Antibody Substitutions Against a Bacterial Limonene-1,2-Epoxide Hydrolase

Target hydrolase: MSVQEQIVYEVLEMWTRGQEETIQTWRDHCLPDFIWWNSGRGAVIGLEASIKKIEGMHEHLHFSYLKVPVKNFVSVGNVVIVERIDELYLEDGSLLQAVPVVGVVEFEGEKIKEWRDYCDDWVLKRQLQQKQ

Starting antibody Fv: VH: DVQLQESGPSLVKPSQTLSLTCSVTGDSDTLKLLSWIRKFPGNRLEYMGYVFLPDKIGYNPSLKSRISITRDTSKNQYYLDLNSVTTEDTATYYCANLFRDYWGQGTLVTVSA VL: DIVLTQSPATLSVTPGNSVSLSCRASQSVSTSLHWYQQKSHESPRLLIKFASQSVSGIPSRFSGSGSGTDFTLSINSVETEDFGMYFCQQRYEGPMTFGGGTKLEIK

Backbone model:
Amino acid sequence: MSVQEQIVYEVLEMWTRGQEETIQTWRDHCLPDFIWWNSGRGAVIGLEASIKKIEGMHEHLHFSYLKVPVKNFVSVGNVVIVERIDELYLEDGSLLQAVPVVGVVEFEGEKIKEWRDYCDDWVLKRQLQQKQ
Amino acid sequence: DVQLQESGPSLVKPSQTLSLTCSVTGDSDTLKLLSWIRKFPGNRLEYMGYVFLPDKIGYNPSLKSRISITRDTSKNQYYLDLNSVTTEDTATYYCANLFRDYWGQGTLVTVSA
Amino acid sequence: DIVLTQSPATLSVTPGNSVSLSCRASQSVSTSLHWYQQKSHESPRLLIKFASQSVSGIPSRFSGSGSGTDFTLSINSVETEDFGMYFCQQRYEGPMTFGGGTKLEIK
């Protein structure tokens, strides 16, 4: 398991622990000009801008905690590709939604340059509509 | 919370196969990587290998001809088989997830005639 | 395989004093060097990740430094619960390897 794969695994693990841990792993492993891209939503340019987007995410998406089971994990050159499910849970432990995601993580050395998440935008839109 | 527990024989005879089971309880369906590590008398640690998802396995080359690491996802169990053991394989054996820092308590396996 | 050489093999210290433990790699491991503590009859515990990054729940008296081939674990004001074995581990290149350990014991 390469260092780049280990970093991606750690980032995903810290997502499951909460906002503070997520932000710290992004500060530890991402370049200052890091790009966070999501299909259907576009790019967030810069690490600090990306961190601001993470803040308050639990309230915006109406979930309490996240689990991230990984299905497939591969690397080619400086790119790590992860097929996973983002499982959104309510406080009582019930599953609100399971979002299949393919992440493409590009590295410059041991730092993350760009993280592209490809997912079905319809799943996210349906959740936002339920908020209304 | 995740708990890891090693189980298997505490005594194995030379030339036999050492077989251990790691049972994972708690949030076990989210574990993505499991490693086997052993500690020899004299406090030397050796990384033996890992399984990461059903199709990714890595072994220490020093053990590659003798080691097998497998898993049963329906039981949340991971298995270590070490063939053709000698007295030099006497060690405390651990299963662990190194990235989450979860370790079993370890099980001492003595290889003796 | 990447060989990690830890020194000293044994370090005797009076509680309250500070110590430094050395780990030297046979080739560069960049910052992919991690530190573990193992007390008697316990499983290893991660102290420092990626050479210098803190780990939640670990006392702040533990710190790490270095990159490439030379790494240091520092313990400010050693406490009685700190005695035991200390291992470095590289995760840069497979197979992952551990150092030979430093035994920290009471003087």
């Amino acid at each position: 398991m390469s260092v780049q794969e280990q970093i991606v695994y750690e980032v995903l693990e810290m997502w499951t622990r909460g906002q503070e841990e997520t932000i710290q792993t992004w500060r530890d492993h991402c370049l200052p000009d890091f790009i966070w891209w999501n299909s259907g939503r576009g790019a967030v340019i810069g690490l600090e801008a990306s961190i601001k987007k993470i803040e308050g995410m639990h309230e915006h998406l109406h979930f309490s905690y996240l689990k991230v089971p990984v299905k497939n994990f591969v690397s080619v050159g400086n790119v790590v590709i992860v097929e996973r499910i983002d499982e959104l849970y309510l406080e009582d432990g019930s599953l609100l939604q399971a979002v299949p995601v393919v992440g493409v993580v590009e590295f410059e050395g041991e730092k993350i340059k760009e993280w592209r998440d490809y997912c079905d935008d319809w799943v996210l839109k349906r959740q936002l509509q339920q908020k209304q | 919370d995740v708990q890891l527990q090693e189980s298997g024989p505490s005594l194995v005879k030379p030339s036999q196969t050492l077989s251990l089971t790691c049972s994972v309880t708690g949030d076990s369906d989210t574990l993505k990587l499991l490693s086997w590590i052993r500690k020899f008398p004299g406090n030397r640690l050796e990384y033996m290998g890992y399984v990461f998802l059903p199709d990714k396995i890595g072994y220490n080359p020093s053990l590659k001809s003798r080691i097998s690491i497998t898993r049963d996802t329906s039981k949340n169990q991971y298995y270590l088989d070490l063939n053709s053991v000698t007295t030099e394989d006497t060690a405390t054996y651990y299963c662990a997830n190194l990235f989450r820092d979860y370790w079993g308590q370890g099980t001492l396996v003595t290889v003796s005639a | 395989d990447i060989v990690l050489t830890q020194s000293p093999a044994t370090l005797s210290v009076t509680p309250g004093n500070s110590v430094s433990l050395s780990c030297r790699a046979s080739q560069s491991v960049s910052t992919s060097l991690h530190w573990y503590q193992q007390k008697s009859h316990e499983s290893p515990r991660l102290l420092i990740k990626f050479a210098s990054q803190s780990v939640s729940g670990i006392p702040s008296r533990f710190s790490g430094s270095g990159s490439g081939t030379d790494f240091t674990l520092s313990i400010n004001s050693v406490e009685t619960e700190d005695f035991g074995m200390y291992f470095c581990q590289q995760r840069y290149e497979g197979p992952m390897t551990f150092g030979g350990g430093t035994k920290l014991e009471i003087k």

The site centers on the target's N-terminal helix and includes Asp28, His29, the Lys67 to Val74 stretch and Glu110. Numbering is sequential along each chain. All structures and binding effects here are computed, not measured. Each variant is compared with the parent sequence, the best design so far.

1. Q: Heavy Ser28 has no steady contact, and light Tyr92 rests on target Val3. What does heavy S28D/light Y92I do? A: Predicted binding is improved, and both substitutions are kept. Ile92 still covers Val3, Asp28 finds no steady partner, and heavy Thr30 gains target Pro69. Isoleucine may suit the aliphatic valine, but neither substitution is isolated.

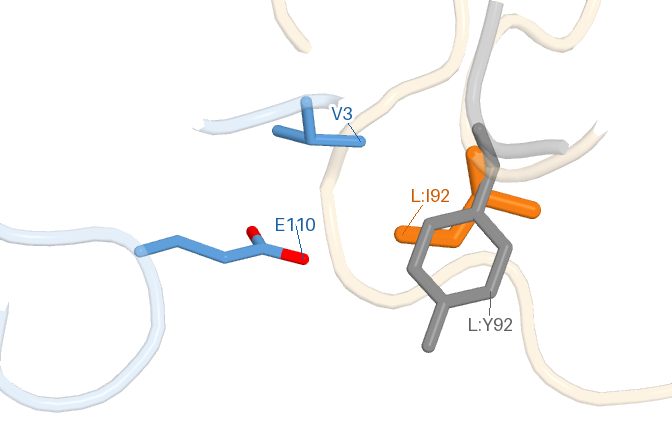
Light Y92I near target Val3 and Glu110, with the old side chain gray, the new one orange and target residues blue. Only one of the repeated predictions is pictured each time, with dashes for its possible hydrogen bonds; only those that persist from model to model count as bonds in the text.

2. Q: Heavy Asp28 lacks a steady partner, and heavy Thr30 meets the target's Val68 backbone and Pro69. Light Thr31 grazes target Glu110, and light Gln53 lies against target Asp28. How does heavy D28S/T30G with light T31S/Q53T fare? A: It is expected to be a much weaker binder and cannot be placed reliably. Trimming several polar side chains may remove too much support.

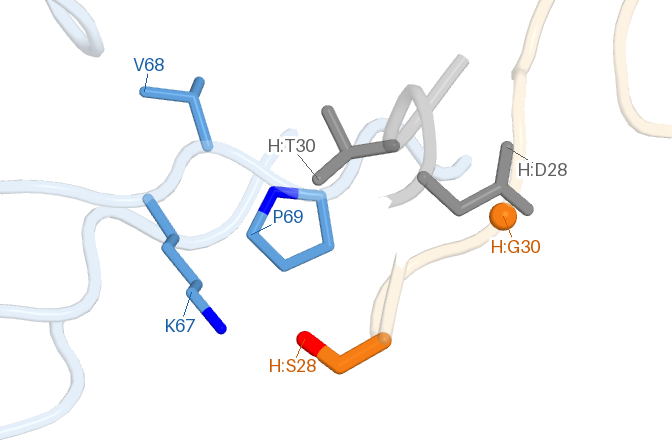
Heavy T30G/D28S overlaid on the parent's pose, near target Lys67, Val68 and Pro69.

3. Q: Heavy Tyr50 lies against target Met1 and hydrogen-bonds to its backbone. What follows from heavy Y50H? A: Predicted binding is essentially unchanged, and the parent stays. His50 only brushes Met1, while heavy Thr30 trades target Pro69 for hydrogen bonds to Glu13 and Val70. These may offset the loss.

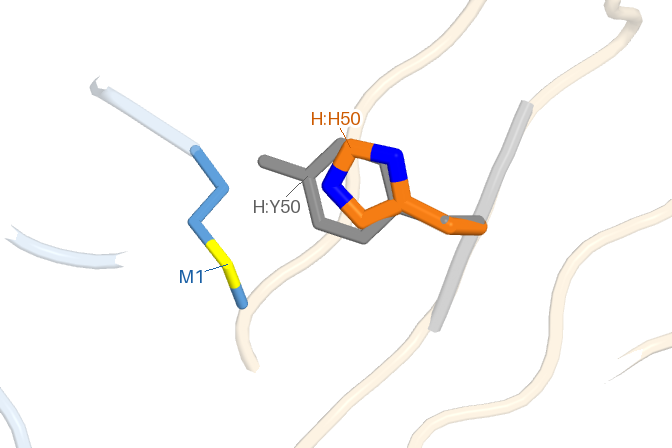
Heavy Y50H beside target Met1.

4. Q: Heavy Leu53 sits against target Asn72 and Phe73. What is the effect of heavy L53T? A: It is expected to hurt. The antibody shifts, Thr53 merely grazes target Tyr9, and hydrogen bonds to target Met1 and Tyr9 disappear. Threonine is probably too short and polar to replace leucine here.

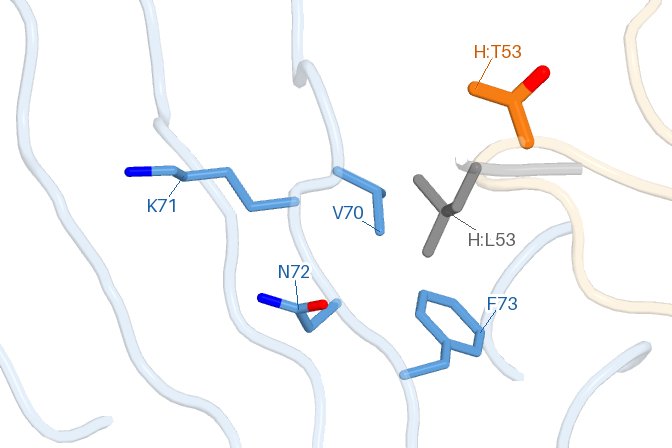
Heavy L53T near target Val70 through Phe73.

5. Q: Heavy Leu53 contacts target Asn72 and Phe73, and heavy Lys56 skims target Phe73 and Val74. Heavy Arg100 pairs with target Glu13 near Arg17, and light Thr31 grazes target Glu110. What about heavy L53F/K56E/R100H with light T31G? A: Predicted binding is sharply reduced, and no dependable pose emerges. Losing positive charge against an acidic surface could contribute, as could the bulk at 53.

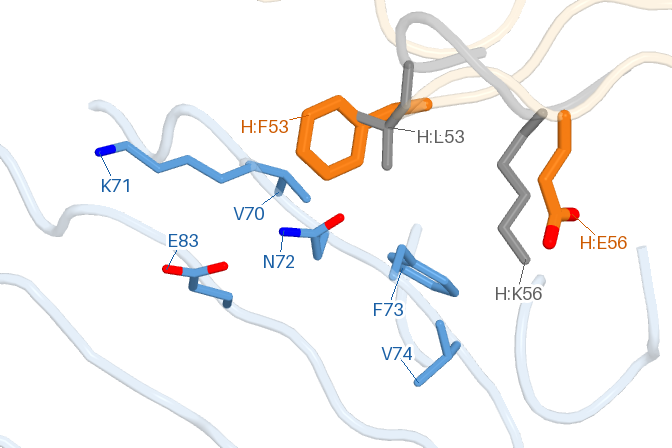
Heavy L53F/K56E overlaid on the parent's pose, near target Val70 through Val74 and Glu83.

6. Q: Heavy Thr30 meets target Val68 and Pro69, and heavy Lys56 skims target Phe73 and Val74. Heavy Phe99 covers target Met1, Gln6 and Tyr9, while heavy Arg100 pairs with target Glu13 near Arg17. What does heavy T30S/K56R/F99I/R100F do? A: It is predicted to boost binding greatly and becomes the parent. Ser30 hydrogen-bonds to target Glu13, and Arg56 reaches target Glu5 and the Phe73 backbone. Ile99 lies along target Tyr9, Glu10 and Glu13, while heavy Leu98 takes over Phe99's former partners. Phe100 has no steady contact. Fuller helix coverage and less repulsion from target Arg17 are plausible reasons, though no single substitution can be credited.

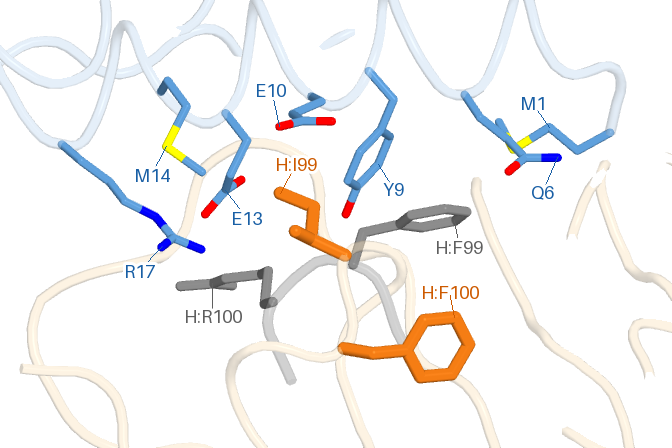
Heavy F99I/R100F near target Met1, Gln6, Tyr9, Glu10, Glu13 and Arg17.

7. Q: Heavy Asp28 and Phe100 lack steady contacts, heavy Ser30 bonds to target Glu13, and heavy Arg56 holds target Glu5 and Phe73. How does heavy D28S/S30N/R56K/F100R compare? A: It is expected to be a far weaker binder. Ser28 stays unpartnered, Asn30 hardly reaches target Glu13, and Lys56 keeps Glu5. Arg100 pairs with target Glu10 but sits near Arg17. The pose moves, and heavy Leu31 loses target Tyr9, Leu12 and Glu13, which may outweigh the added salt bridges.

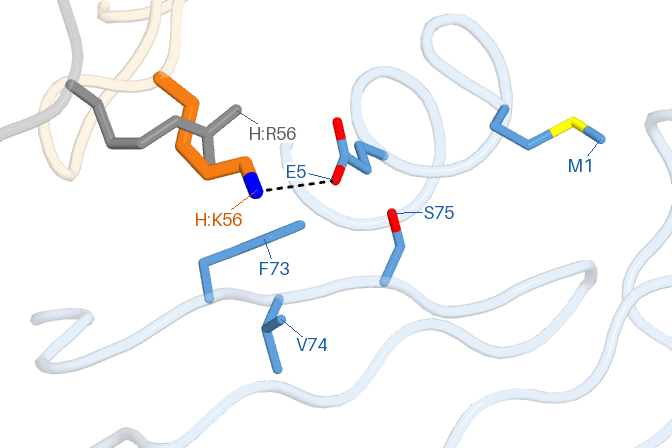
Heavy R56K near target Met1, Glu5, Phe73, Val74 and Ser75.

8. Q: Light Phe50 rests on target Ile7 and His29. What happens with light F50L? A: Predicted binding is greatly reduced. Leu50 only brushes His29, and light Thr31 loses its hydrogen bond to target Glu110. The broad aromatic ring seems necessary to span this patch.

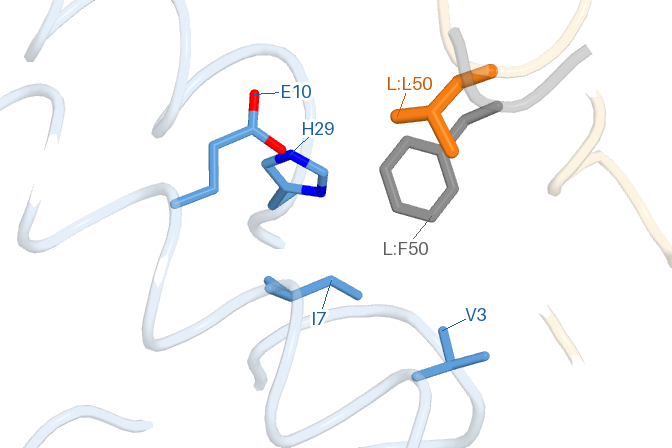
Light F50L near target Val3, Ile7, Glu10 and His29.

9. Q: Heavy Lys32 has only glancing contact with target Tyr9. What does heavy K32F do? A: It is predicted to diminish binding. Phe32 touches Tyr9 just as lightly, so the contacts do not explain the result.

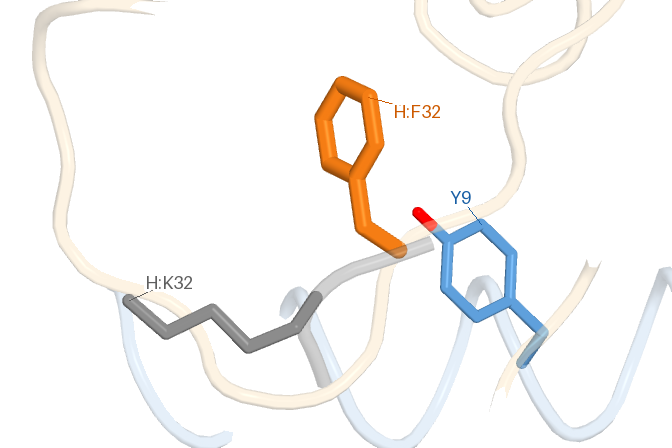
Heavy K32F beside target Tyr9.

10. Q: Light Lys49, a framework residue, forms salt bridges with target Glu10 and Asp28. How does light K49N fare? A: The variant is expected to be a weaker binder. Asn49 manages a hydrogen bond to Glu10, probably a poor replacement for a long, positive side chain serving both carboxylates.

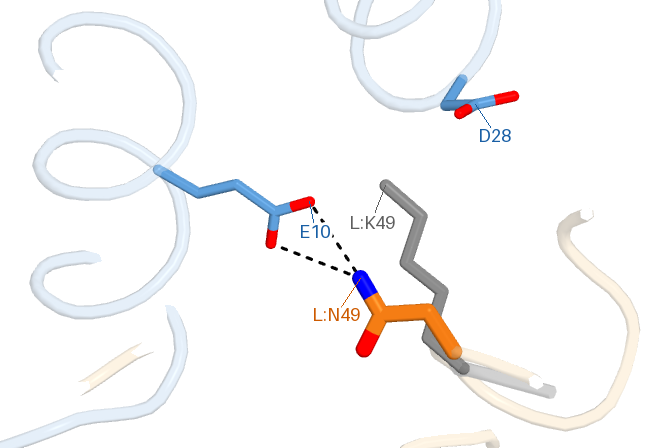
Light K49N near target Glu10 and Asp28.

11. Q: Heavy Phe52 contacts target Met1, Tyr9 and Phe73, and heavy Leu53 touches target Val70. What follows from heavy F52L/L53G? A: It is expected to hurt badly, and the complex cannot be modelled with confidence. Shrinking both residues likely leaves this hydrophobic patch underfilled.

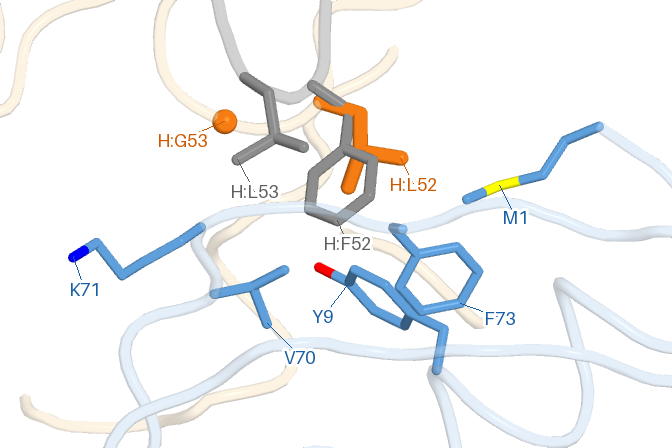
Heavy F52L/L53G overlaid on the parent's pose, near target Met1, Tyr9, Val70, Lys71 and Phe73.

12. Q: Heavy Lys32 grazes target Tyr9, and heavy Leu98 covers target Met1, Gln6 and Tyr9. What about heavy K32T/L98H? A: Predicted binding is reduced. The Thr32 backbone hydrogen-bonds to Tyr9, while His98 contacts target Tyr9 and Glu13, leaving Met1 and Gln6. Lost nonpolar packing may matter, but so may replacing Lys32.

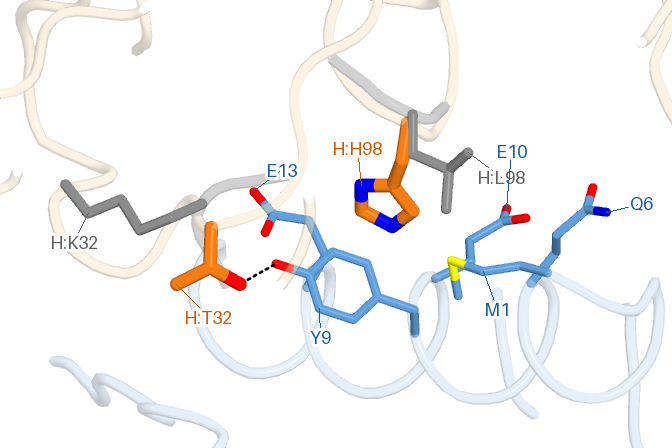
Heavy K32T/L98H near target Met1, Gln6, Tyr9, Glu10 and Glu13.

13. Q: Light Ile92 lies against target Val3. What is the effect of light I92P? A: It is predicted to diminish binding. Pro92 has no steady contact, light Lys49 and Gln53 lose their bonds to target Asp28, and heavy Leu53 leaves target Val70. Proline may lack the reach or distort the loop.

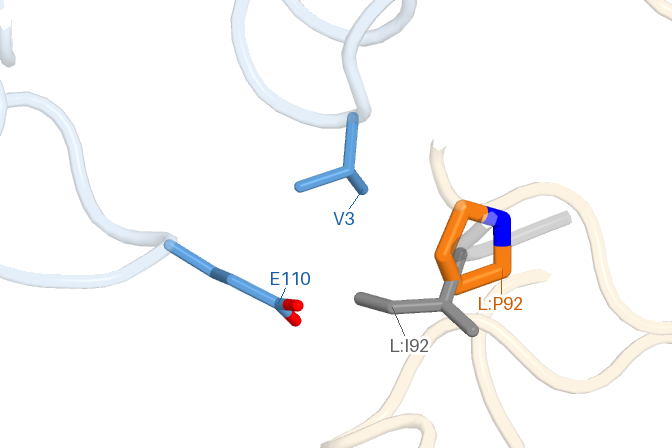
Light I92P near target Val3 and Glu110.

14. Q: Heavy Arg56 pairs with target Glu5 and hydrogen-bonds to the Phe73 backbone. What does heavy R56K do alone? A: It is expected to help, and it is kept. Lys56 preserves both interactions, while heavy Asp28 gains target Lys67 and heavy Phe52 gains target Val70. The slimmer cation may let neighboring residues settle closer. This suggests that variant 7 suffers from its other substitutions.

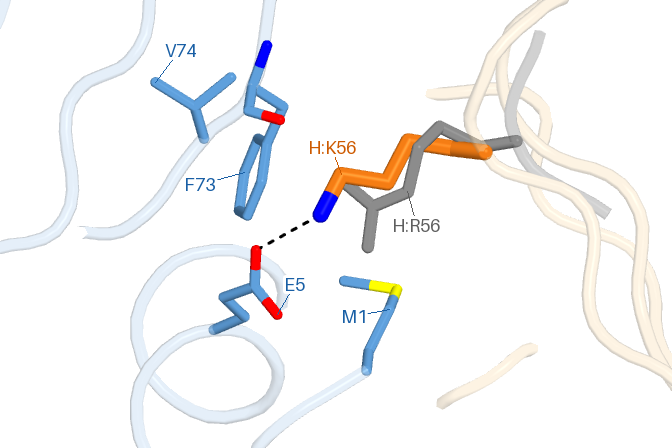
Heavy R56K near target Met1, Glu5, Phe73 and Val74.

The best design is variant 14, which carries heavy S28D/T30S/F99I/R100F and light Y92I. It has a confidently modelled interface and is expected to be a much stronger binder than the start.

Final sequence: VH: DVQLQESGPSLVKPSQTLSLTCSVTGDDDSLKLLSWIRKFPGNRLEYMGYVFLPDKIGYNPSLKSRISITRDTSKNQYYLDLNSVTTEDTATYYCANLIFDYWGQGTLVTVSA VL: DIVLTQSPATLSVTPGNSVSLSCRASQSVSTSLHWYQQKSHESPRLLIKFASQSVSGIPSRFSGSGSGTDFTLSINSVETEDFGMYFCQQRIEGPMTFGGGTKLEIK

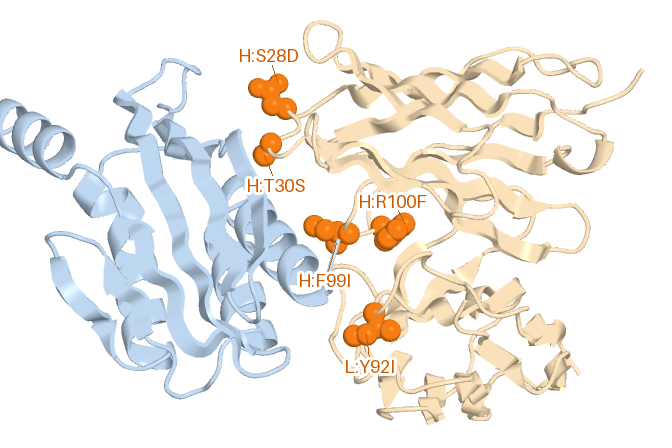
The final complex, with the target pale blue, the antibody pale orange and side chains that differ from the start as orange spheres.

The predictions favor nonpolar coverage of the target's N-terminal helix and the neighboring Val70 and Phe73. Heavy Leu31, Leu33, Leu98 and Ile99 line the helix around target Tyr9, with aromatic heavy Phe52 and aliphatic Leu53 alongside. Light 50 does better with an aromatic ring against target Ile7 and His29, and light 92 suits a hydrophobic side chain that reaches target Val3.

Around this core, the predictions favor matched charges: lysine at light 49 for target Glu10 and Asp28, and lysine at heavy 56 for target Glu5. Heavy Asp28 and Asp101 also pair with target Lys67 and Arg17, respectively, though neither is tested alone. Heavy 50 tolerates histidine, while heavy 32 is best left as lysine for unclear reasons. Avoid shrinking the hydrophobic anchors, neutralizing light 49 or putting proline at light 92. More tentatively, avoid a positive side chain at heavy 100, close to target Arg17.